# Side-chain replacements in a minibinder against an Activator of Hsp90 ATPase homologue domain

The target was the Activator of Hsp90 ATPase homologue 1/2-like C-terminal domain-containing protein from Actinomycetes bacterium.

Target sequence: MANDNWVGFAKSPKPDPNLSRLRVEASFDFLLAAEQVFQIVTSAQGLSSWLHKTEKTEVRTSGKIKFLDVAKEFERAVFSLVDIGRRVVINSEIFGEVEISFDKKQQRLDATFTKMVLDADRQELEELFHKCLDDLKTRVGAKS

Starting binder sequence: MSSPEQRNLILIILQLESRAKRRGASEKVRRRIERFRRRARRPLSPEEVRRLRRQLKRFARKHRGDFSPYRRR

This is the structural model for those sequences.
């Protein structure tokens, strides 16, 4: 992904043998109202609290996400899916695909990162993504 | 890796390394990115994180062609 294709799993002419899929998952209960959880995973303030410093978001399918970067020339992420109150999918170069699904009745949230990574970066990215999910767990389970 | 801001900085540095490799950046530029990476992994105060981020911002702007997300030659 990082060599020729930055947007997910599109085919490339020459697969880099050092690239492999990293999948980081978590599932946990949330204590906040589902409407608040939706804001946490879609708003700029919400995303900044667990994923990445975010300047603004357009909360709709194909809406843009503007992460704070160091040079302003860097890529913006997008919502590839917004199912209000139920599921959000984000695609970005930094995180790959981020899927958040939550169930109002069961008060249960499922989160997944899926990214093609270099073998040399795998462990560090796995640790960083788990820390993001730990922060999400705290944010949706804590009284704000 | 202790704060969300420091975590964000490390993630950005990894992205810059990936782009620099795709763009064929010079060894000098790649060594500078590795140096940023090592500095960002240390325990840093919030002020040190902000300072490192500003330094990385200036570096990335100076070498803009090496960090473009597009791989065109």
């Amino acid at each position: 992904m990082a060599n020729d294709n930055w947007v997910g799993f599109a085919k490339s002419p020459k697969p880099d043998p050092n690239l492999s899929r990293l999948r980081v998952e978590a599932s946990f209960d949330f204590l906040l109202a589902a409407e608040q959880v939706f804001q946490i995973v879609t708003s700029a303030q919400g995303l900044s609290s667990w994923l990445h410093k975010t300047e603004k978001t357009e909360v709709r399918t194909s809406g843009k996400i503007k992460f704070l970067d160091v040079a302003k020339e860097f890529e913006r992420a997008v919502f590839s899916l917004v199912d209000i109150g139920r599921r959000v999918v984000i695609n970005s170069e930094i995180f790959g695909e981020v899927e958040i699904s939550f169930d109002k009745k069961q008060q249960r949230l499922d989160a997944t990162f899926t990214k093609m990574v270099l073998d040399a970066d795998r462990q560090e990215l796995e640790e960083l993504f788990h820390k993001c999910l730990d922060d999400l767990k705290t944010r949706v389970g804590a009284k704000s | 890796m202790s704060s969300p801001e420091q975590r964000n900085l490390i993630l950005i540095i990894l992205q810059l390394e990936s782009r620099a490799k795709r763009r064929g950046a010079s060894e000098k530029v790649r060594r500078r990115i590795e140096r940023f990476r090592r500095r960002a992994r240390r325990p840093l105060s919030p002020e040190e994180v902000r300072r490192l981020r500003r330094q990385l911002k200036r570096f990335a702007r100076k070498h803009r062609g090496d960090f473009s997300p597009y791989r065109r030659r």

All structures and binding effects described here were predicted computationally, and none was measured.

## Variant 1

The starting binder received R7Y, R19F, R41K and K57L. R7, on helix 1, had hydrogen-bonded to the target's W50 backbone, packed against its L128, K131 and C132, and formed a salt bridge with its D135. R19 had contacted target F74 and E93, R41 target E124, and K57 target V70.

Predicted affinity decreased sharply. In a shifted pose, Y7 retained only target L128 and K131, F19 lost its salt bridge, K41 kept its own, and L57 moved to target D69. Losing the polar bonds of R7 and R19 was a plausible cause.

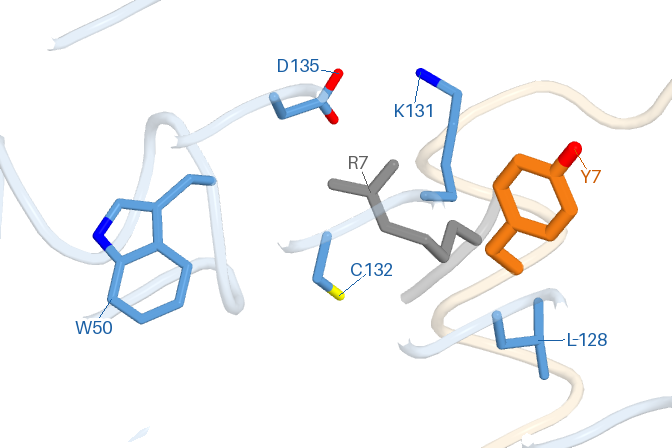
R7Y beside target W50, L128, K131, C132 and D135, with the old side chain gray, the new one orange and target residues blue. Each close-up shows one of several predicted models, with close polar atoms joined by dashes; the text follows the consensus of the predictions, so the two can differ.

## Variant 2

I10T, I12S, A60S and F67S introduced small polar side chains. Binder I12 had rested against target H52 and V70, and F67 against target F74, while I10 and A60 made only marginal contact.

The variant scored far below the starting design. The binder shifted and T10 reached target L128, but the serines made little contact and L16 left target F74. Reduced hydrophobic packing probably contributed.

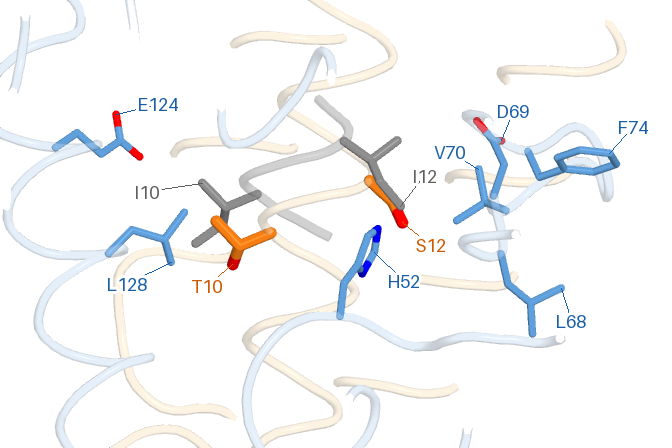
I12S and I10T with target H52, V70, F74, E124 and L128.

## Variant 3

R7Q was combined with N8S, L16K and R71F. Next to R7, binder N8 had hydrogen-bonded to target H52 and the K53 backbone. L16 had touched target F74, and R71 had grazed target D4.

This combination greatly underperformed the start in silico. No reliable pose emerged, so new contacts could not be assigned, although neutral glutamine could not have preserved the salt bridge to target D135.

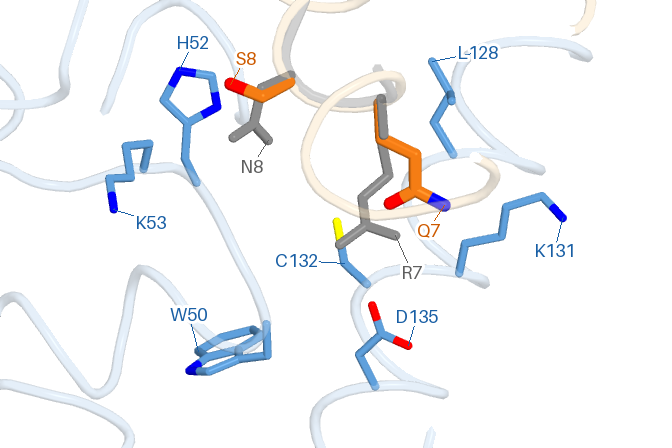
R7Q and N8S laid onto the earlier pose, near target W50, H52, K53 and D135.

## Variant 4

R7A and R53A truncated two binder arginines. R7 had spanned target W50 and D135, while R53, on helix 3, had contacted target L68 and the D69 backbone.

The pair was predicted to destabilize the complex severely, and the binder could not be placed with confidence. Every replacement of R7 so far had accompanied a large loss, suggesting a need for its reach and charge, though none was tested alone.

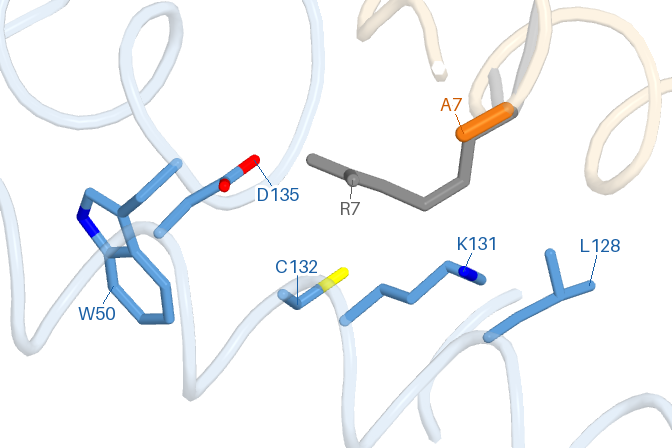
R7A laid onto the earlier pose, among target W50, L128, K131, C132 and D135.

## Variant 5

I10K and R41E altered the charges facing target E124. Binder I10 had only brushed that residue, whereas R41, on helix 2, had formed a salt bridge with it.

A large decrease in predicted affinity followed. K10 took over the salt bridge, and E41 made no lasting contact. Glutamate was probably unwelcome beside this acidic patch, and the substitute bridge apparently did not compensate.

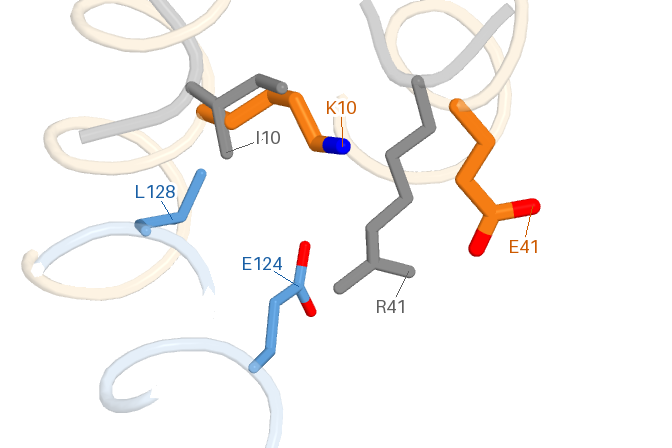
I10K and R41E with target E124 and L128.

## Variant 6

This variant carried I12R, R22K, R53A and A60V. I12 had touched target H52 and V70, R22 target N3 and E93, and R53 target L68 and D69; A60 had been peripheral.

It scored about level with the start, which remained the best design so far. In a shifted pose, R12 formed salt bridges with target D69 and E75, A53 met target V70 and A71, and K22 and V60 made no stable contact. The new bridges may have offset the losses. Tolerance of R53A here also pointed toward R7A as the larger problem in variant 4.

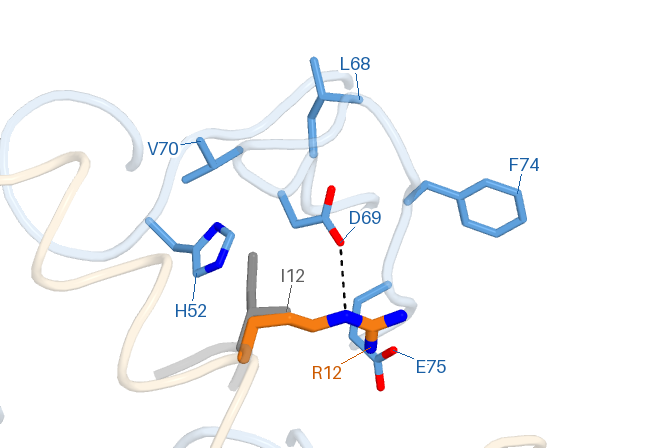
I12R with target H52, D69, V70 and E75.

## Variant 7

I12K and Q15K placed lysines on helix 1. I12 had lain against target H52 and V70, and Q15 had hydrogen-bonded to target E93 while touching target I94.

Predicted affinity decreased steeply, and no dependable pose was found. Since a positive residue at position 12 had been tolerated in variant 6, Q15K was the likelier cause, despite the acidic partner nearby.

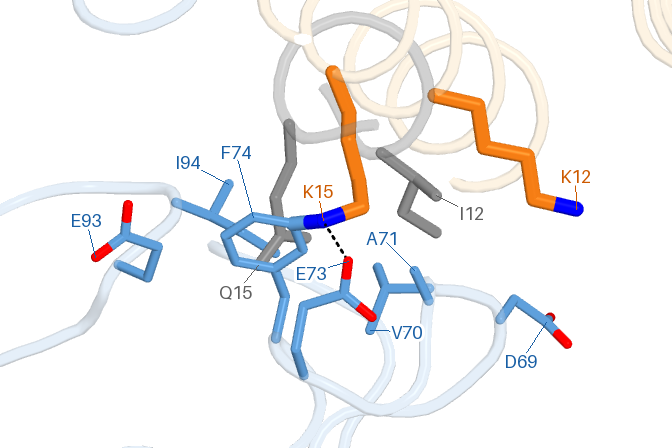
Q15K and I12K with target V70, F74, E93 and I94.

## Variant 8

M1H and K21W changed binder residues that had only skimmed target K131 and L118, respectively.

The variant scored below the start. H1 made no persistent contact, and W21 still scarcely reached target L118. The pose shifted, exchanging contacts along helix 1, but the replaced residues' own contacts did not explain the decline.

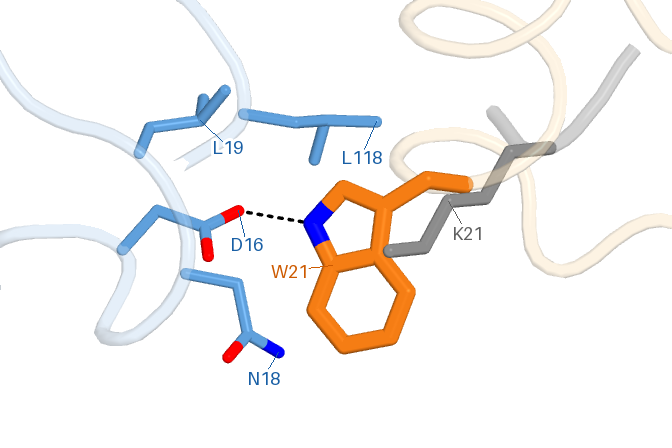
K21W with target D16, N18, L19 and L118.

## Variant 9

R7N, L11E, R22W and L56M came next. Binder L11 had nestled against target I94, F95 and L128. R7 and R22 had paired with target D135 and E93, and L56 had grazed target V70.

The set was predicted to destabilize the complex greatly, leaving the pose uncertain. Besides removing both arginines, it directed a carboxylate toward a hydrophobic patch, where burying a charge was likely costly.

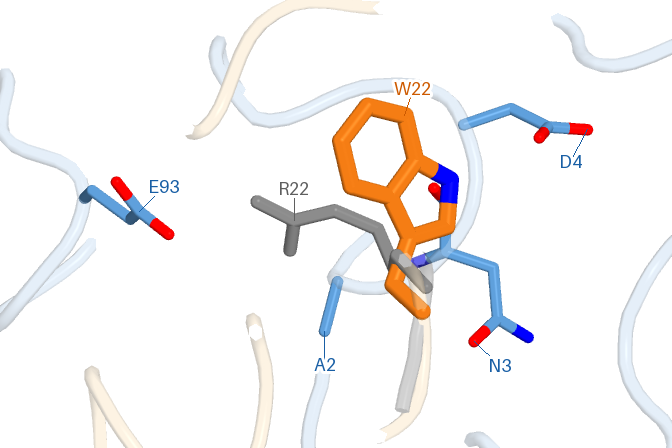
R22W laid onto the earlier pose, near target A2, N3, D4 and E93.

## Variant 10

N8I and Q15K on helix 1 accompanied R53F and L56Y on helix 3. N8 had hydrogen-bonded to target H52 and K53, Q15 to target E93, and R53 to target D69; L56 had made little contact.

In silico, the variant underperformed the start by a wide margin and gave no trustworthy pose. Lost hydrogen bonds or added bulk could have been responsible, and Q15K was again a suspect.

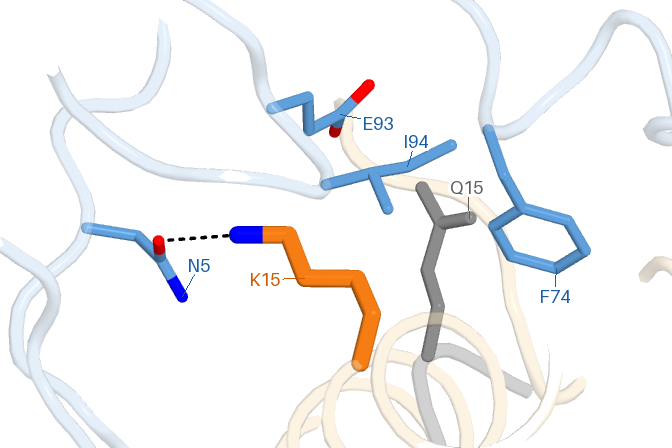
Q15K with target N5, F74, E93 and I94.

## Variant 11

M1E, R7H, Q15R and F67N were introduced together. M1 had been peripheral, while the partners of R7, Q15 and F67 had included target D135, E93 and F74, respectively.

The result scored far below the start, with its placement unresolved. It repeated two features of earlier losses, a shorter residue at position 7 and a positive one at 15, and either might have sufficed.

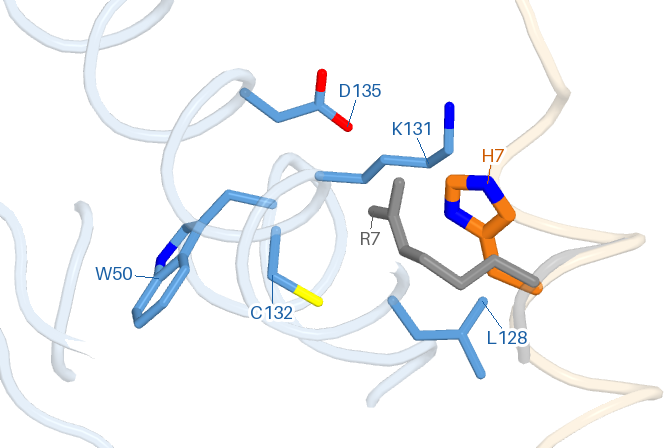
R7H laid onto the earlier pose, beside target W50, L128, K131, C132 and D135.

## Variant 12

The replacements were L11A, L16T, R19H and L56Y. L11 had occupied the hydrophobic patch around target F95, and L16 and R19 had both touched target F74. R19 had also paired with target E93, and L56 had brushed target V70.

Predicted affinity decreased greatly, and no pose was credible enough to interpret. Shrinking both leucines probably removed much of helix 1's nonpolar contact surface.

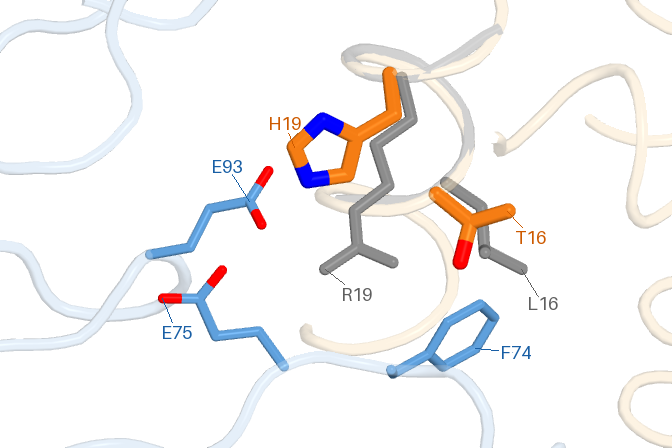
R19H and L16T laid onto the earlier pose, near target F74, E75 and E93.

## Variant 13

N8S was paired with K57L. N8 had bonded to target H52 and the K53 backbone, and K57 had leaned on target V70.

The pair underperformed the start in silico. S8 kept the hydrogen bond to target H52 but not the backbone bond, and L57 moved to target F74. The binder shifted and Q15 left target E93. These polar losses may have outweighed the extra packing gained by L11.

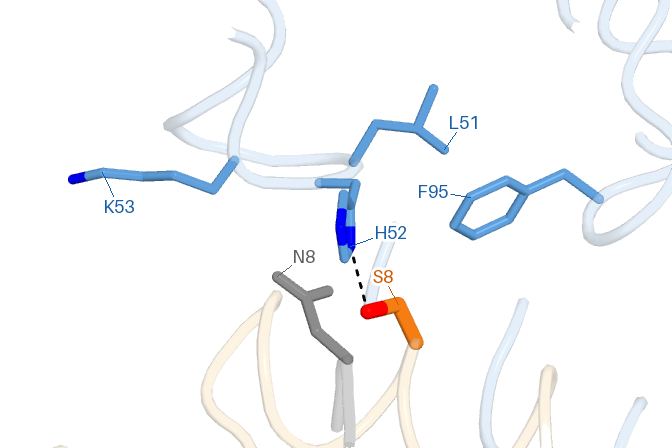
N8S with target L51, H52, K53 and F95.

## Variant 14

S3E and I12F were made in the starting design. S3, in the N-terminal loop, had lacked a regular partner, and I12 had contacted target H52 and V70.

Predicted affinity increased greatly, and both replacements were carried forward in the best design so far. E3 formed a salt bridge with target K131, and F12 packed against target V70, A71 and F74. As the pose shifted, I10 reached target L128 and L11 reached target F129, although N8 and Q15 lost hydrogen bonds. The aromatic ring plausibly covered this nonpolar surface better than isoleucine, but its contribution was not separated from that of E3.

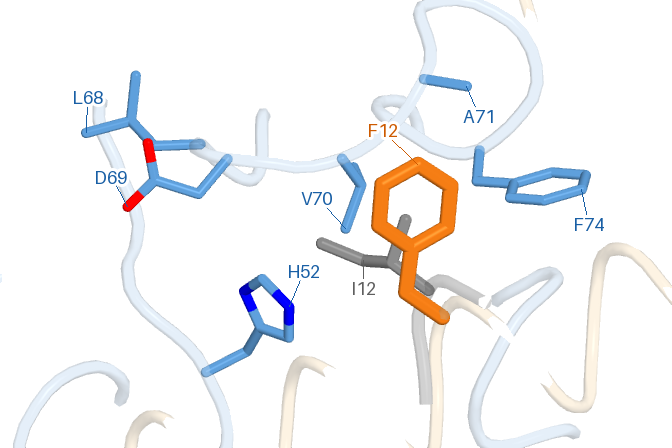
I12F with target H52, V70, A71 and F74.

## Variant 15

R19N, R41K, F67L and R73W were added to variant 14. There, R19 and R41 had formed salt bridges with target E93 and E124, F67 had skimmed target E73 and F74, and the C-terminal R73 had lacked a stable contact.

The variant scored above the best design so far, and all four replacements were kept. W73 lay against target R76, A77, V78, N91 and S92, and nearby P69 gained contact with target F74 and E93. K41 preserved its salt bridge, while N19 and L67 hardly touched the target. Anchoring of the tail by the broad tryptophan ring was the likeliest explanation, though R73W was not tested alone.

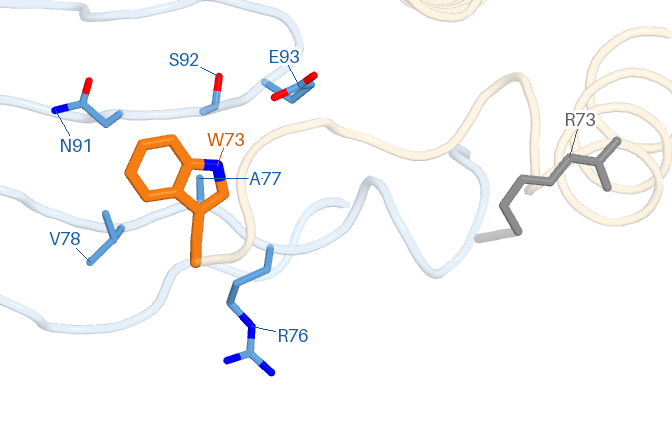
R73W with target R76, A77, V78, N91 and S92, the old binder laid onto the new pose.

## Variant 16

K41F and R64Y were made in variant 15, where K41 had paired with target E124 and R64 had only grazed target E73.

These replacements were predicted to destabilize the complex strongly, and no reliable pose remained. As in variant 5, the loss coincided with removal of the positive charge at position 41, suggesting that this salt bridge mattered. An effect of Y64 could not be excluded.

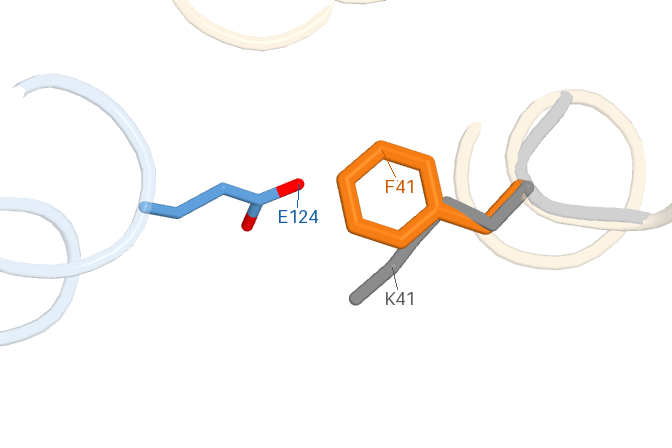
K41F laid onto the earlier pose, beside target E124.

## Variant 17

Q15E, R22M, K57H and R71P were also made in variant 15. Q15 had hydrogen-bonded to target E93 and K115 and touched target F74 and I94. R22 had contacted target L19, K57 target V70 and A71, and R71, faintly, target E93.

Predicted affinity was essentially unchanged, and the replacements were not retained. E15 formed a salt bridge with target K115 but sat near the like-charged target E93, so attraction and repulsion may have cancelled. Target K115 might also explain why positive residues at position 15 had fared poorly. M22 still touched target L19, H57 contacted target V70 and the D69 backbone, and P71 had no steady partner.

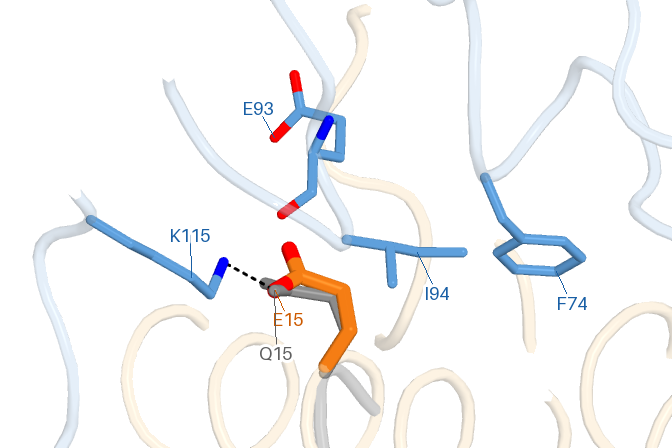
Q15E with target F74, E93, I94 and K115.

## Final design and target preferences

Variant 15 was the best overall. It carried S3E, I12F, R19N, R41K, F67L and R73W, scored far above the start and had a confidently predicted interface.

Final binder sequence: MSEPEQRNLILFILQLESNAKRRGASEKVRRRIERFRRRAKRPLSPEEVRRLRRQLKRFARKHRGDLSPYRRW

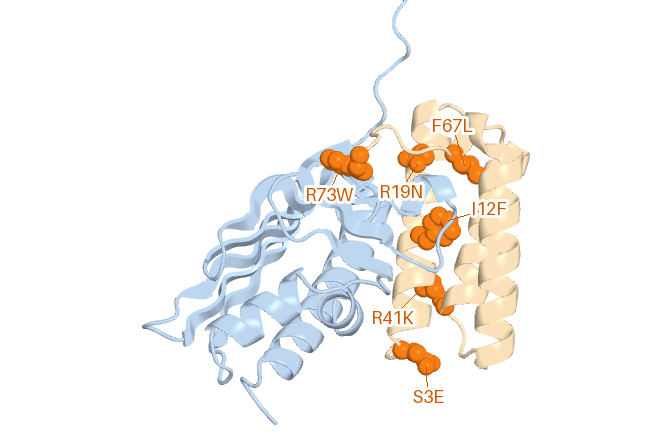
The final complex, with the target pale blue, the binder pale orange and side chains that differ from the start as orange spheres.

The predictions favored a hydrophobic face on helix 1: L11 against target F95, L128 and F129, an aromatic F12 against target V70, A71, F74 and I94, and L16 against target F74. Polar residues framed this face, with R7 reaching the target's W50 backbone and D135, N8 beside target L51 and H52, and Q15 between target E93 and K115, where glutamate also appeared tolerable.

Elsewhere, they favored lysine or arginine at position 41, facing target E124, and tryptophan at 73, covering the target surface around V78 and N91. Support for E3 was weaker, since its salt bridge was absent from the final interface.

Although all replacements were tested in combination, the predictions argued against replacing R7, shrinking N8, shrinking or charging L11 and L16, putting a small polar residue at 12, adding positive charge at 15, or removing it from 41.